The target is a DUF1488 domain-containing protein from Burkholderiales.

Target sequence: MSTEAFFHDDSGTVRFWVQLDQGHIGAMVRKETLHYRFHPQGVNDDPLATYRDHAAEIDSAVRRRVAAGSAEPILLRDGDIAPRPGAGTGR

Starting antibody Fv, with the heavy chain (HC) and light chain (LC) each numbered sequentially: VH: EVQLVQSGAEVKKPGSSVKVSCKASGYTFSSYSLSWVRQAPGQGLEWMGVINIFLGQTNYAQKFQGRVTITADESTSTAYMELSSLRSEDTAVYYCARPGNRFSIHFAYWGQGTLVTVSS VL: NFMLTQPHSVSESPGKTVTISCTRSSGNIDDEEVQWYQQRPGSAPTTVIYENNLRPSGVPDRFSGSIDSSSNSASLTISGLKTEDEADYYCQSSDTELGIKVFGGGTKLTVL

Computed backbone of the complex, before any changes:
């Protein structure tokens, strides 16, 4: 089964799979959430590339939502993304 | 083809319990959650709870907490909903329902419904 | 622990446009996705809108969904009404922190 992340144009979300102990869980994040968090001064930033550049942090946010009892699918909110450890600008 | 086939209609007395089954086919059973939704005669839809099979989690609407138990048997691809301490207002059609994909919370596939009648 | 409130009934003439509202009692409507279902008597519901404004295959484009942040509500709009649109309509949303889903009370659409 493919676990590749992709951008879903109609909803404007990056959709991705997060590894858990028993398999993968489906999750998504809006391109606006990624932009304002990781590329606030960027123009034409690629949300899928932004996800890939920050996947460890974003996937950890998904795991925290699951541990807190959230059910699949996980839609990350602006507040779910932890402060990034440094500036991640893929302009 | 995704199918959800439920057990047949039941007539129950107040104070008893009912256990409705939902047999799934046409997909990998453990990959999707299954919800239970009921509808009393002439009334709206009411979400009761969900089982996420691969996470091993259940969540119930507050109204049913303590009375509802949702389980799944992966070997038979069958989910169950048990409602205890039945009252006349529990008379309803009970549906199982599955999301359309793992990225959406909408219910794209529904069982045919099981009428449970609670009467003296 | 939130409610979704819909009008009990709406009616409109064929060819006209109707809008059915769905107001969330607590939490932000923007934070969770809204679905809309159509149900005819004796049948299980079918999805007409999911993820706020997306249509499943086979649902005509005269069905549309929208969100209004200022009123904390969602709307289903049906333009070019047809008699076959006469049905009950339910909105549905979630609280993903609590892991629960909630249906609105339902709206009976009559096409006169």
């Amino acid at each position: 089964m493919s676990t590749e992340a992709f951008f879903h144009d109609d909803s404007g979300t990056v959709r991705f799979w997060v590894q858990l102990d028993q398999g993968h869980i489906g999750a998504m994040v809006r391109k606006e959430t990624l932009h304002y968090r990781f590329h606030p001064q960027g123009v034409n930033d690629d949300p899928l590339a932004t996800y890939r550049d920050h996947a460890a942090e974003i996937d950890s946010a998904v795991r925290r939502r699951v541990a807190a009892g959230s059910a699949e699918p996980i839609l990350l909110r602006d507040g779910d993304i932890a402060p990034r450890p440094g500036a991640g600008t893929g302009r | 083809e995704v199918q959800l086939v439920q057990s047949g209609a039941e007539v129950k007395k107040p104070g008893s319990s009912v256990k409705v089954s939902c047999k799934a086919s046409g997909y990998t059973f453990s990959s999707y959650s299954l919800s239970w939704v009921r509808q009393a005669p002439g009334q709206g839809l009411e979400w009761m709870g969900v089982i996420n099979i691969f996470l091993g989690q259940t969540n119930y609407a507050q109204k049913f907490q303590g009375r509802v138990t949702i389980t799944a048997d992966e070997s038979t691809s069958t989910a169950y909903m048990e409602l205890s301490s039945l009252r006349s207002e529990d008379t309803a059609v009970y549906y199982c329902a599955r999301p359309g994909n793992r990225f959406s919370i909408h219910f794209a596939y529904w069982g045919q419904g099981t009428l449970v009648t609670v009467s003296s | 622990n939130f409610m979704l409130t819909q009008p009990h009934s709406v009616s409109e003439s064929p060819g006209k446009t109707v809008t059915i509202s769905c107001t969330r009692s607590s939490g932000n409507i923007d934070d969770e996705e809204v679905q809309w279902y159509q149900q005819r008597p004796g049948s299980a519901p079918t999805t007409v809108i999911y993820e706020n404004n997306l249509r499943p295959s086979g649902v005509p484009d005269r069905f549309s969904g929208s969100i209004d942040s200022s009123s904390n509500s969602a709307s289903l709009t049906i333009s070019g009404l047809k008699t076959e649109d006469e049905a009950d309509y339910y909105c549905q949303s979630s609280d993903t922190e609590l892991g629960i889903k909630v249906f609105g009370g339902g709206t009976k659409l009559t096409v006169l």

Every structure and binding outcome here comes from computation rather than experiment.

## Design 1: LC E97I

Introduced into CDR-L3, LC E97I improves the predicted affinity. The glutamate forms a salt bridge with target R77, whereas isoleucine rests against both target R65 and R77. Arginine has a hydrocarbon stem beneath its charged tip, which may explain why a nonpolar neighbour suits this spot. This design becomes the current lead.

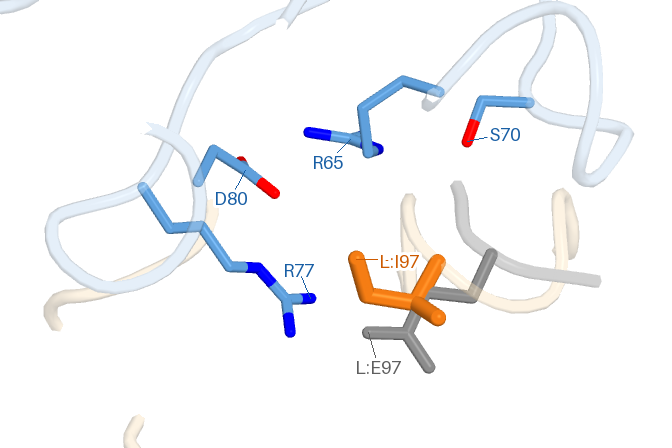
LC E97I with target R65, S70, R77 and D80, showing the old side chain in gray, the new one in orange and target residues in blue. In every panel, a dashed line is a polar contact in that particular model; a bond that most other predictions lack is treated as absent in the text.

## Design 2: LC D30G

The LC D30G variant is predicted to bind about as strongly as the current lead. This CDR-L1 position only grazes target R30 as either aspartate or glycine, so removing the side chain appears to cost little. The change is not kept.

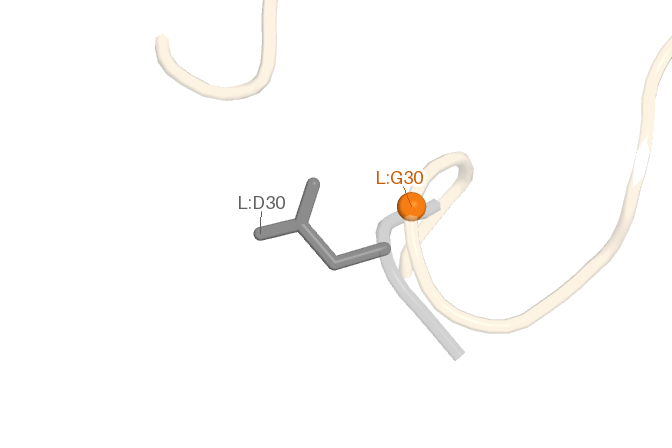
LC D30G, with no target residue close enough to draw.

## Design 3: LC D95L

Against the current lead, LC D95L comes out worse in predicted binding. The aspartate in CDR-L3 pairs with the positive charge of target R77, while leucine finds no lasting contact. Nearby LC I97 also loses its packing against target R65. A nonpolar replacement helps at position 97, but position 95 seems to need its charge, and D95 stays.

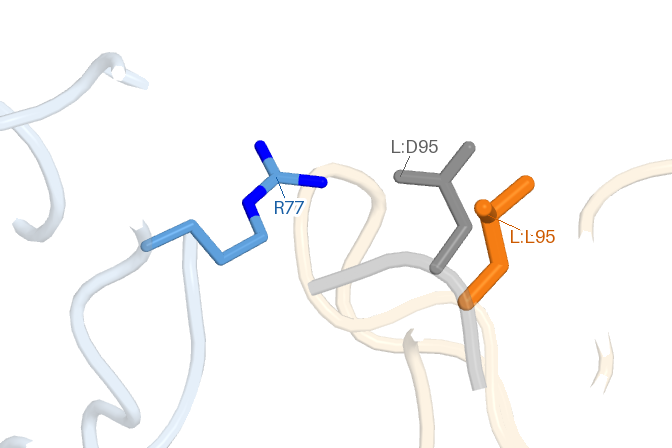
LC D95L with target R77.

## Design 4: LC D30S

With LC D30S in the binder, predicted affinity is essentially conserved. Serine, like aspartate, makes only glancing contact with target R30, again suggesting that the negative charge here adds little. The current lead is unchanged.

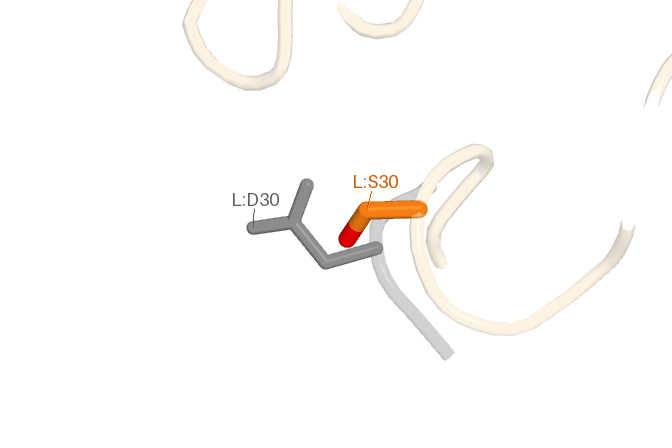
LC D30S, with no target residue in drawing range.

## Design 5: LC L54N

The LC L54N variant is expected to bind less strongly than the current lead. Leucine in CDR-L2 lies against target D10, a helix residue that asparagine hardly reaches. The polar amide gains no hydrogen bond to the target in exchange, so lost packing is the likely cost. Leucine is retained.

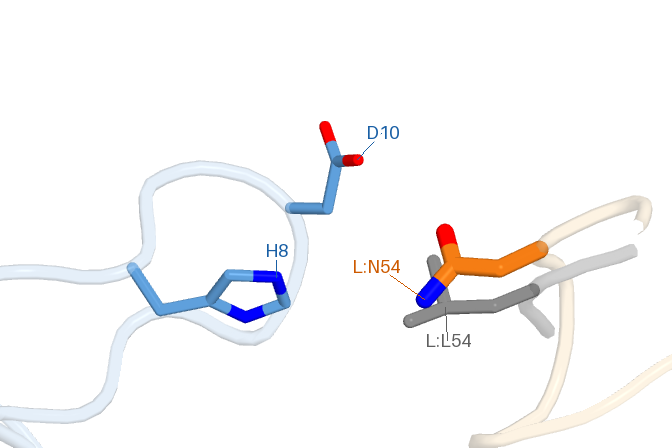
LC L54N with target H8 and D10.

## Design 6: HC L55I

Compared with the current lead, HC L55I is roughly equivalent in modelled binding. Leucine in CDR-H2 sits against target V66, while isoleucine lightly brushes target L20, I25 and V66. This hydrophobic patch seems to accept either shape, and the change is not carried forward.

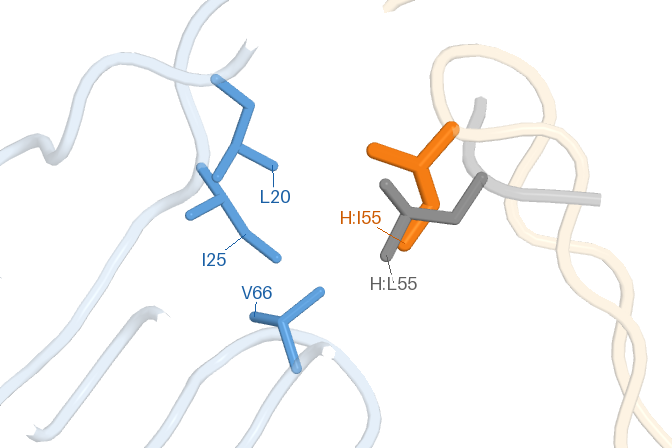
HC L55I with target L20, I25 and V66.

## Design 7: HC F103I

Placed in CDR-H3, HC F103I severely compromises the predicted affinity. Phenylalanine lies across the target's strands, contacting F6, R15, F16, W17, G26, A27 and M28. The isoleucine variant cannot be placed reliably on the target, so its contacts are unknown. A broad, flat ring probably anchors this surface in a way that a smaller, branched side chain cannot. HC F103 stays.

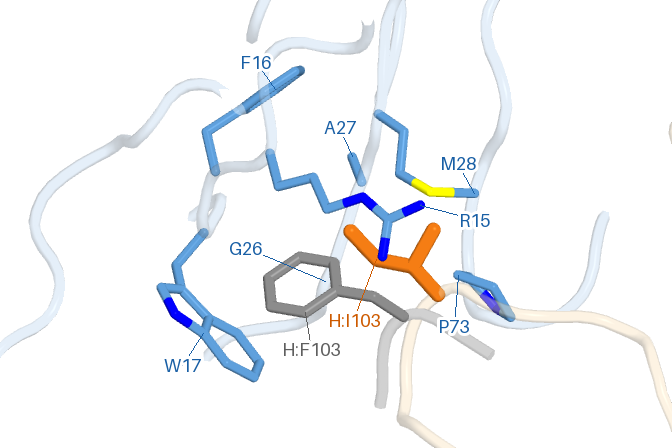
HC F103I laid onto the earlier design's pose, with target R15, F16, W17, G26, A27, M28 and P73.

## Design 8: HC I105F

The HC I105F variant is predicted to bind far more strongly than the current lead. Isoleucine at this CDR-H3 position contacts target P73, and phenylalanine keeps that contact while extending to target M28. Elsewhere, HC Q57 gains a hydrogen bond to the backbone of target S70. The ring plausibly fills nonpolar space that isoleucine leaves open. This design, which also carries LC E97I, becomes the current lead.

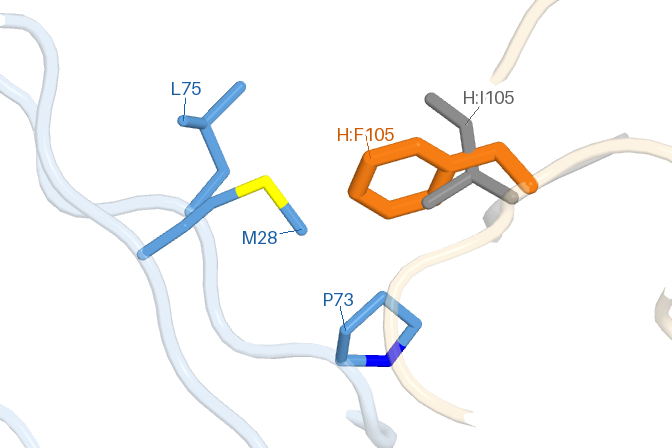
HC I105F with target M28, P73 and L75.

## Design 9: LC D30G

Set against the new lead, LC D30G gives about the same computed binding. Aspartate has no persistent target contact in this background, and glycine only skims target R30. The result agrees with the earlier changes at this position, and aspartate remains.

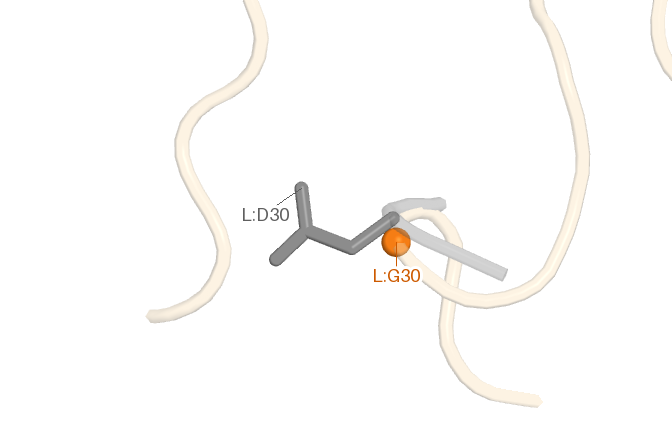
LC D30G, with no target residue near enough to show.

## Design 10: LC I97D

Introducing LC I97D lowers the predicted affinity. Isoleucine packs against target R65 and R77, and its backbone hydrogen-bonds to target S70. Aspartate forms salt bridges with those arginines and also bonds to S70. In addition, LC E33 gains a salt bridge to target R30 and packing on target L75, and LC T96 gains a hydrogen bond to target R65.

However, HC Q57 and N59 lose their hydrogen bonds to the target backbone at S70 and G69, and LC E32 loses its salt bridge to target R77. These losses, along with the cost of stripping water from a charged group, may outweigh the gains. Isoleucine stays, having outperformed both acidic residues here.

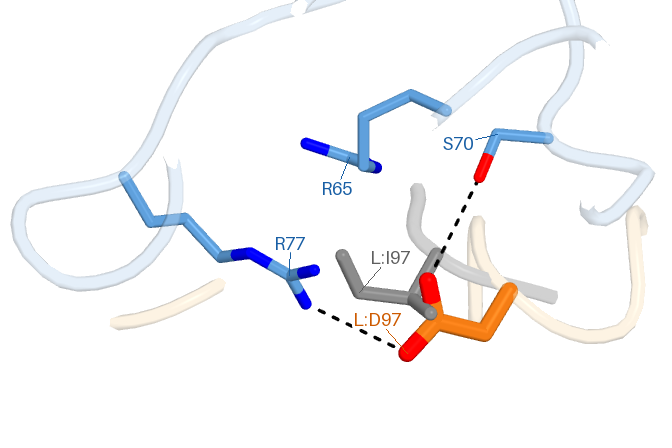
LC I97D with target R65, S70 and R77.

## Design 11: HC F105W

The HC F105W variant is modelled as binding less strongly than the current lead. Tryptophan still meets target P73 but gives up phenylalanine's contact with target M28, and the bond from HC Q57 to the target S70 backbone disappears. With both the smaller isoleucine and the larger tryptophan behind phenylalanine, fit seems to matter more than bulk. HC F105 is kept.

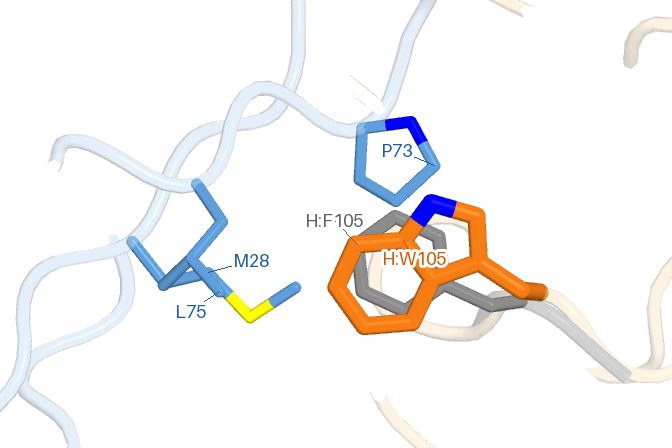
HC F105W with target M28, P73 and L75.

## Design 12: LC T96R

Relative to the current lead, LC T96R is far worse in predicted binding. The CDR-L3 threonine hydrogen-bonds to target R77 and, through its backbone, to target R65 and S70. Arginine keeps only the S70 bond and puts a positive charge beside target R65. The bonds from HC Q57 and N59 to the target backbone are lost too, as is the salt bridge from LC E32 to target R77. Repulsion and added bulk probably unsettle the wider interface, and the change is dropped.

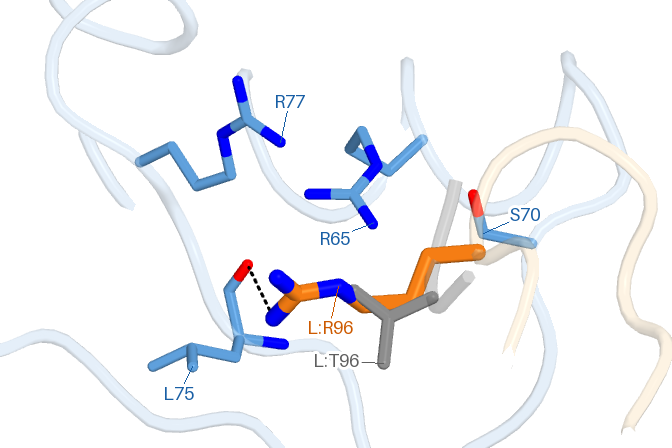
LC T96R with target R65, S70, L75 and R77.

## Design 13: HC R102P

Built into CDR-H3, HC R102P sharply reduces the expected affinity. Arginine lies against target W17 and E72, forms a salt bridge with E72 and hydrogen-bonds to the backbone of target H24. Proline makes only faint contact with target E72 and P73. It lacks arginine's reach, charge and hydrogen-bond donors, and its rigid ring may also distort the loop. HC R102 stays.

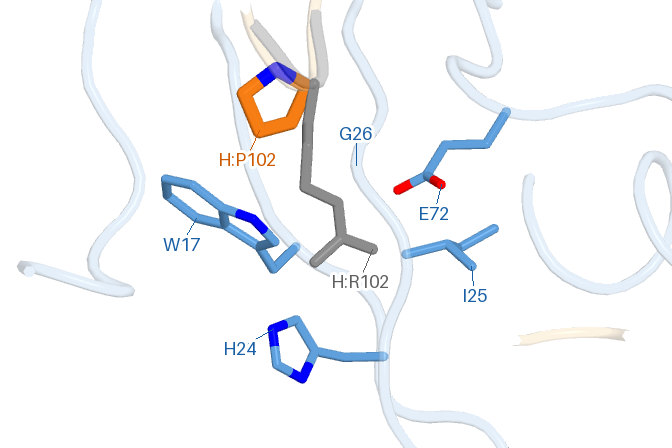
HC R102P with target W17, H24, I25, G26 and E72.

## Design 14: LC E33F

The LC E33F variant is predicted to bind more strongly than the current lead. In that lead, this CDR-L1 glutamate has no stable target contact, whereas phenylalanine settles against target L75. Covering the hydrophobic leucine apparently outweighs the loss of packing between LC I97 and target R65. The change joins LC E97I and HC I105F in the current lead.

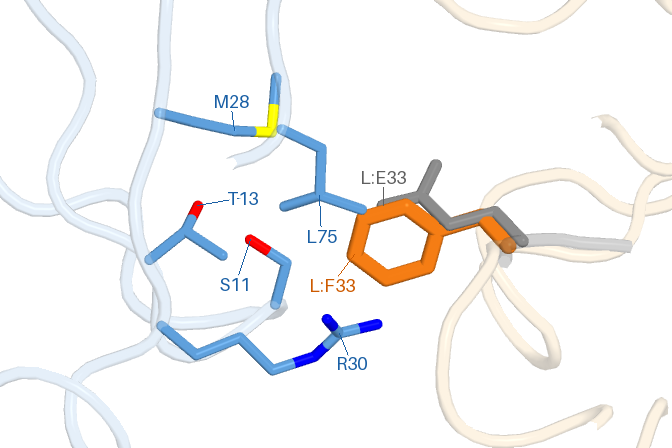
LC E33F with target S11, T13, M28, R30 and L75.

## Design 15: LC E51R

With the current lead as reference, LC E51R is much worse in computed binding. The CDR-L2 glutamate forms a salt bridge with target R15, and arginine replaces that attraction with a like charge. HC F103 also loses contact with target F6 and F16. Because F103 rests on R15 as well, repulsion there may disturb the ring's seating. Glutamate is retained.

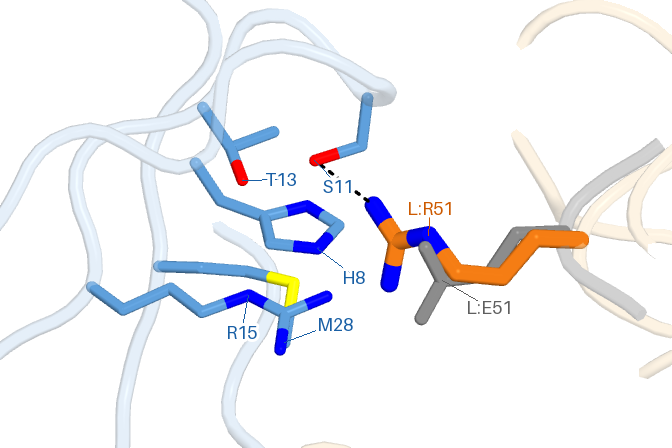
LC E51R with target H8, S11, T13, R15 and M28.

## Design 16: HC N101T

Introduced into the binder, HC N101T leaves the predicted affinity about the same. Although the position is in CDR-H3, neither asparagine nor threonine engages the target consistently. LC T96 gains a hydrogen bond to target R77 without a clear overall benefit, and the current lead stands.

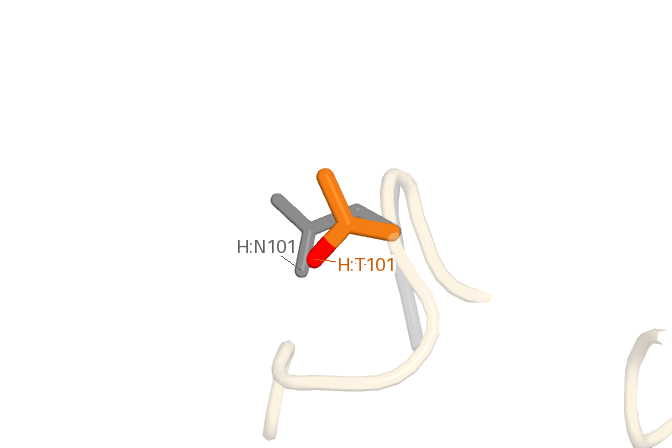
HC N101T, with no target residue close enough to appear.

## Design 17: LC G99L

The LC G99L variant is expected to bind more weakly than the current lead. Glycine in CDR-L3 only just reaches target A71, while leucine presses against target G69 and S70. However, HC Q57 loses its hydrogen bonds to the backbone of those residues, and LC I97 loses its backbone bond to target S70. The added side chain probably crowds a loop that is already well held, so glycine stays.

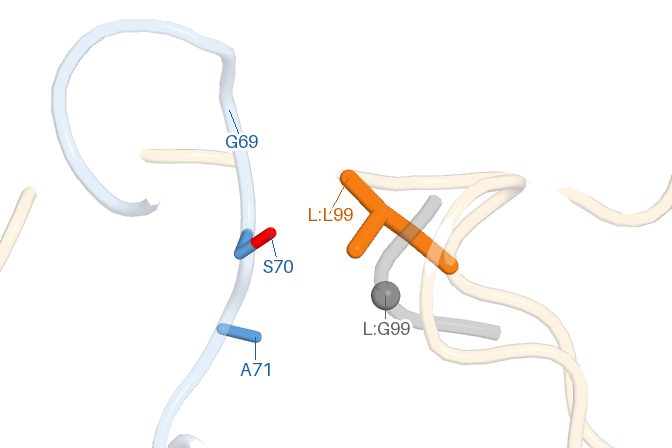
LC G99L with target G69, S70 and A71.

## The resulting design

The best design of the series is design 14, which combines HC I105F, LC E33F and LC E97I. It is predicted to bind far better than the start, and its interface is modelled with confidence.

Its sequence: VH: EVQLVQSGAEVKKPGSSVKVSCKASGYTFSSYSLSWVRQAPGQGLEWMGVINIFLGQTNYAQKFQGRVTITADESTSTAYMELSSLRSEDTAVYYCARPGNRFSFHFAYWGQGTLVTVSS VL: NFMLTQPHSVSESPGKTVTISCTRSSGNIDDEFVQWYQQRPGSAPTTVIYENNLRPSGVPDRFSGSIDSSSNSASLTISGLKTEDEADYYCQSSDTILGIKVFGGGTKLTVL

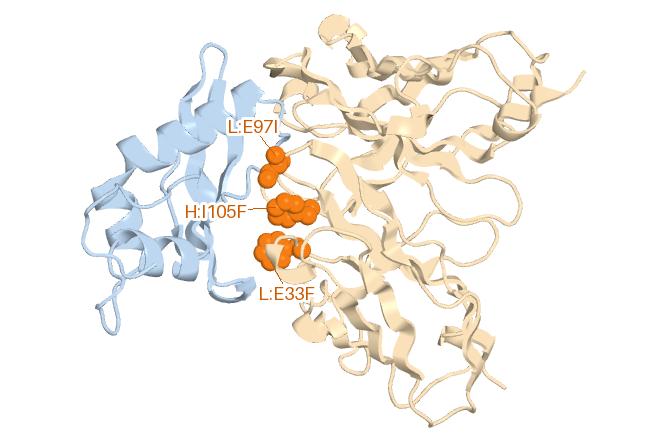
The whole final complex, with the target in pale blue, the binder in pale orange and the side chains changed by HC I105F, LC E33F and LC E97I as orange spheres.

## What this target wants

The predictions favor an aromatic centre, with HC F103 across the target's strands around R15 to W17 and G26 to M28, HC F105 on target M28, P73 and L75, and LC F33 on target L75. Phenylalanine is the best residue tried at each position. Leucine at LC 54, against target D10, and isoleucine at LC 97, against target R77, are preferred to the polar alternatives tried.

Around this centre, the predictions favor matched charges: HC R102 with target E72, LC E51 with target R15, and aspartate at LC 95, which pairs with target R77 in the lead where it is tested. Small residues at LC 96 and 99, threonine and glycine, appear to preserve the hydrogen bonds to the target loop at G69 and S70. LC 30, HC 55 and HC 101 tolerate the changes tried but gain nothing from them.

The models argue against placing arginine near target R15 or R65, shortening HC R102 to proline, replacing the HC F103 ring with isoleucine, and enlarging HC F105 or LC G99. They also caution against judging a change by its new contacts alone, since a gained salt bridge or packing contact can come with losses elsewhere in the interface.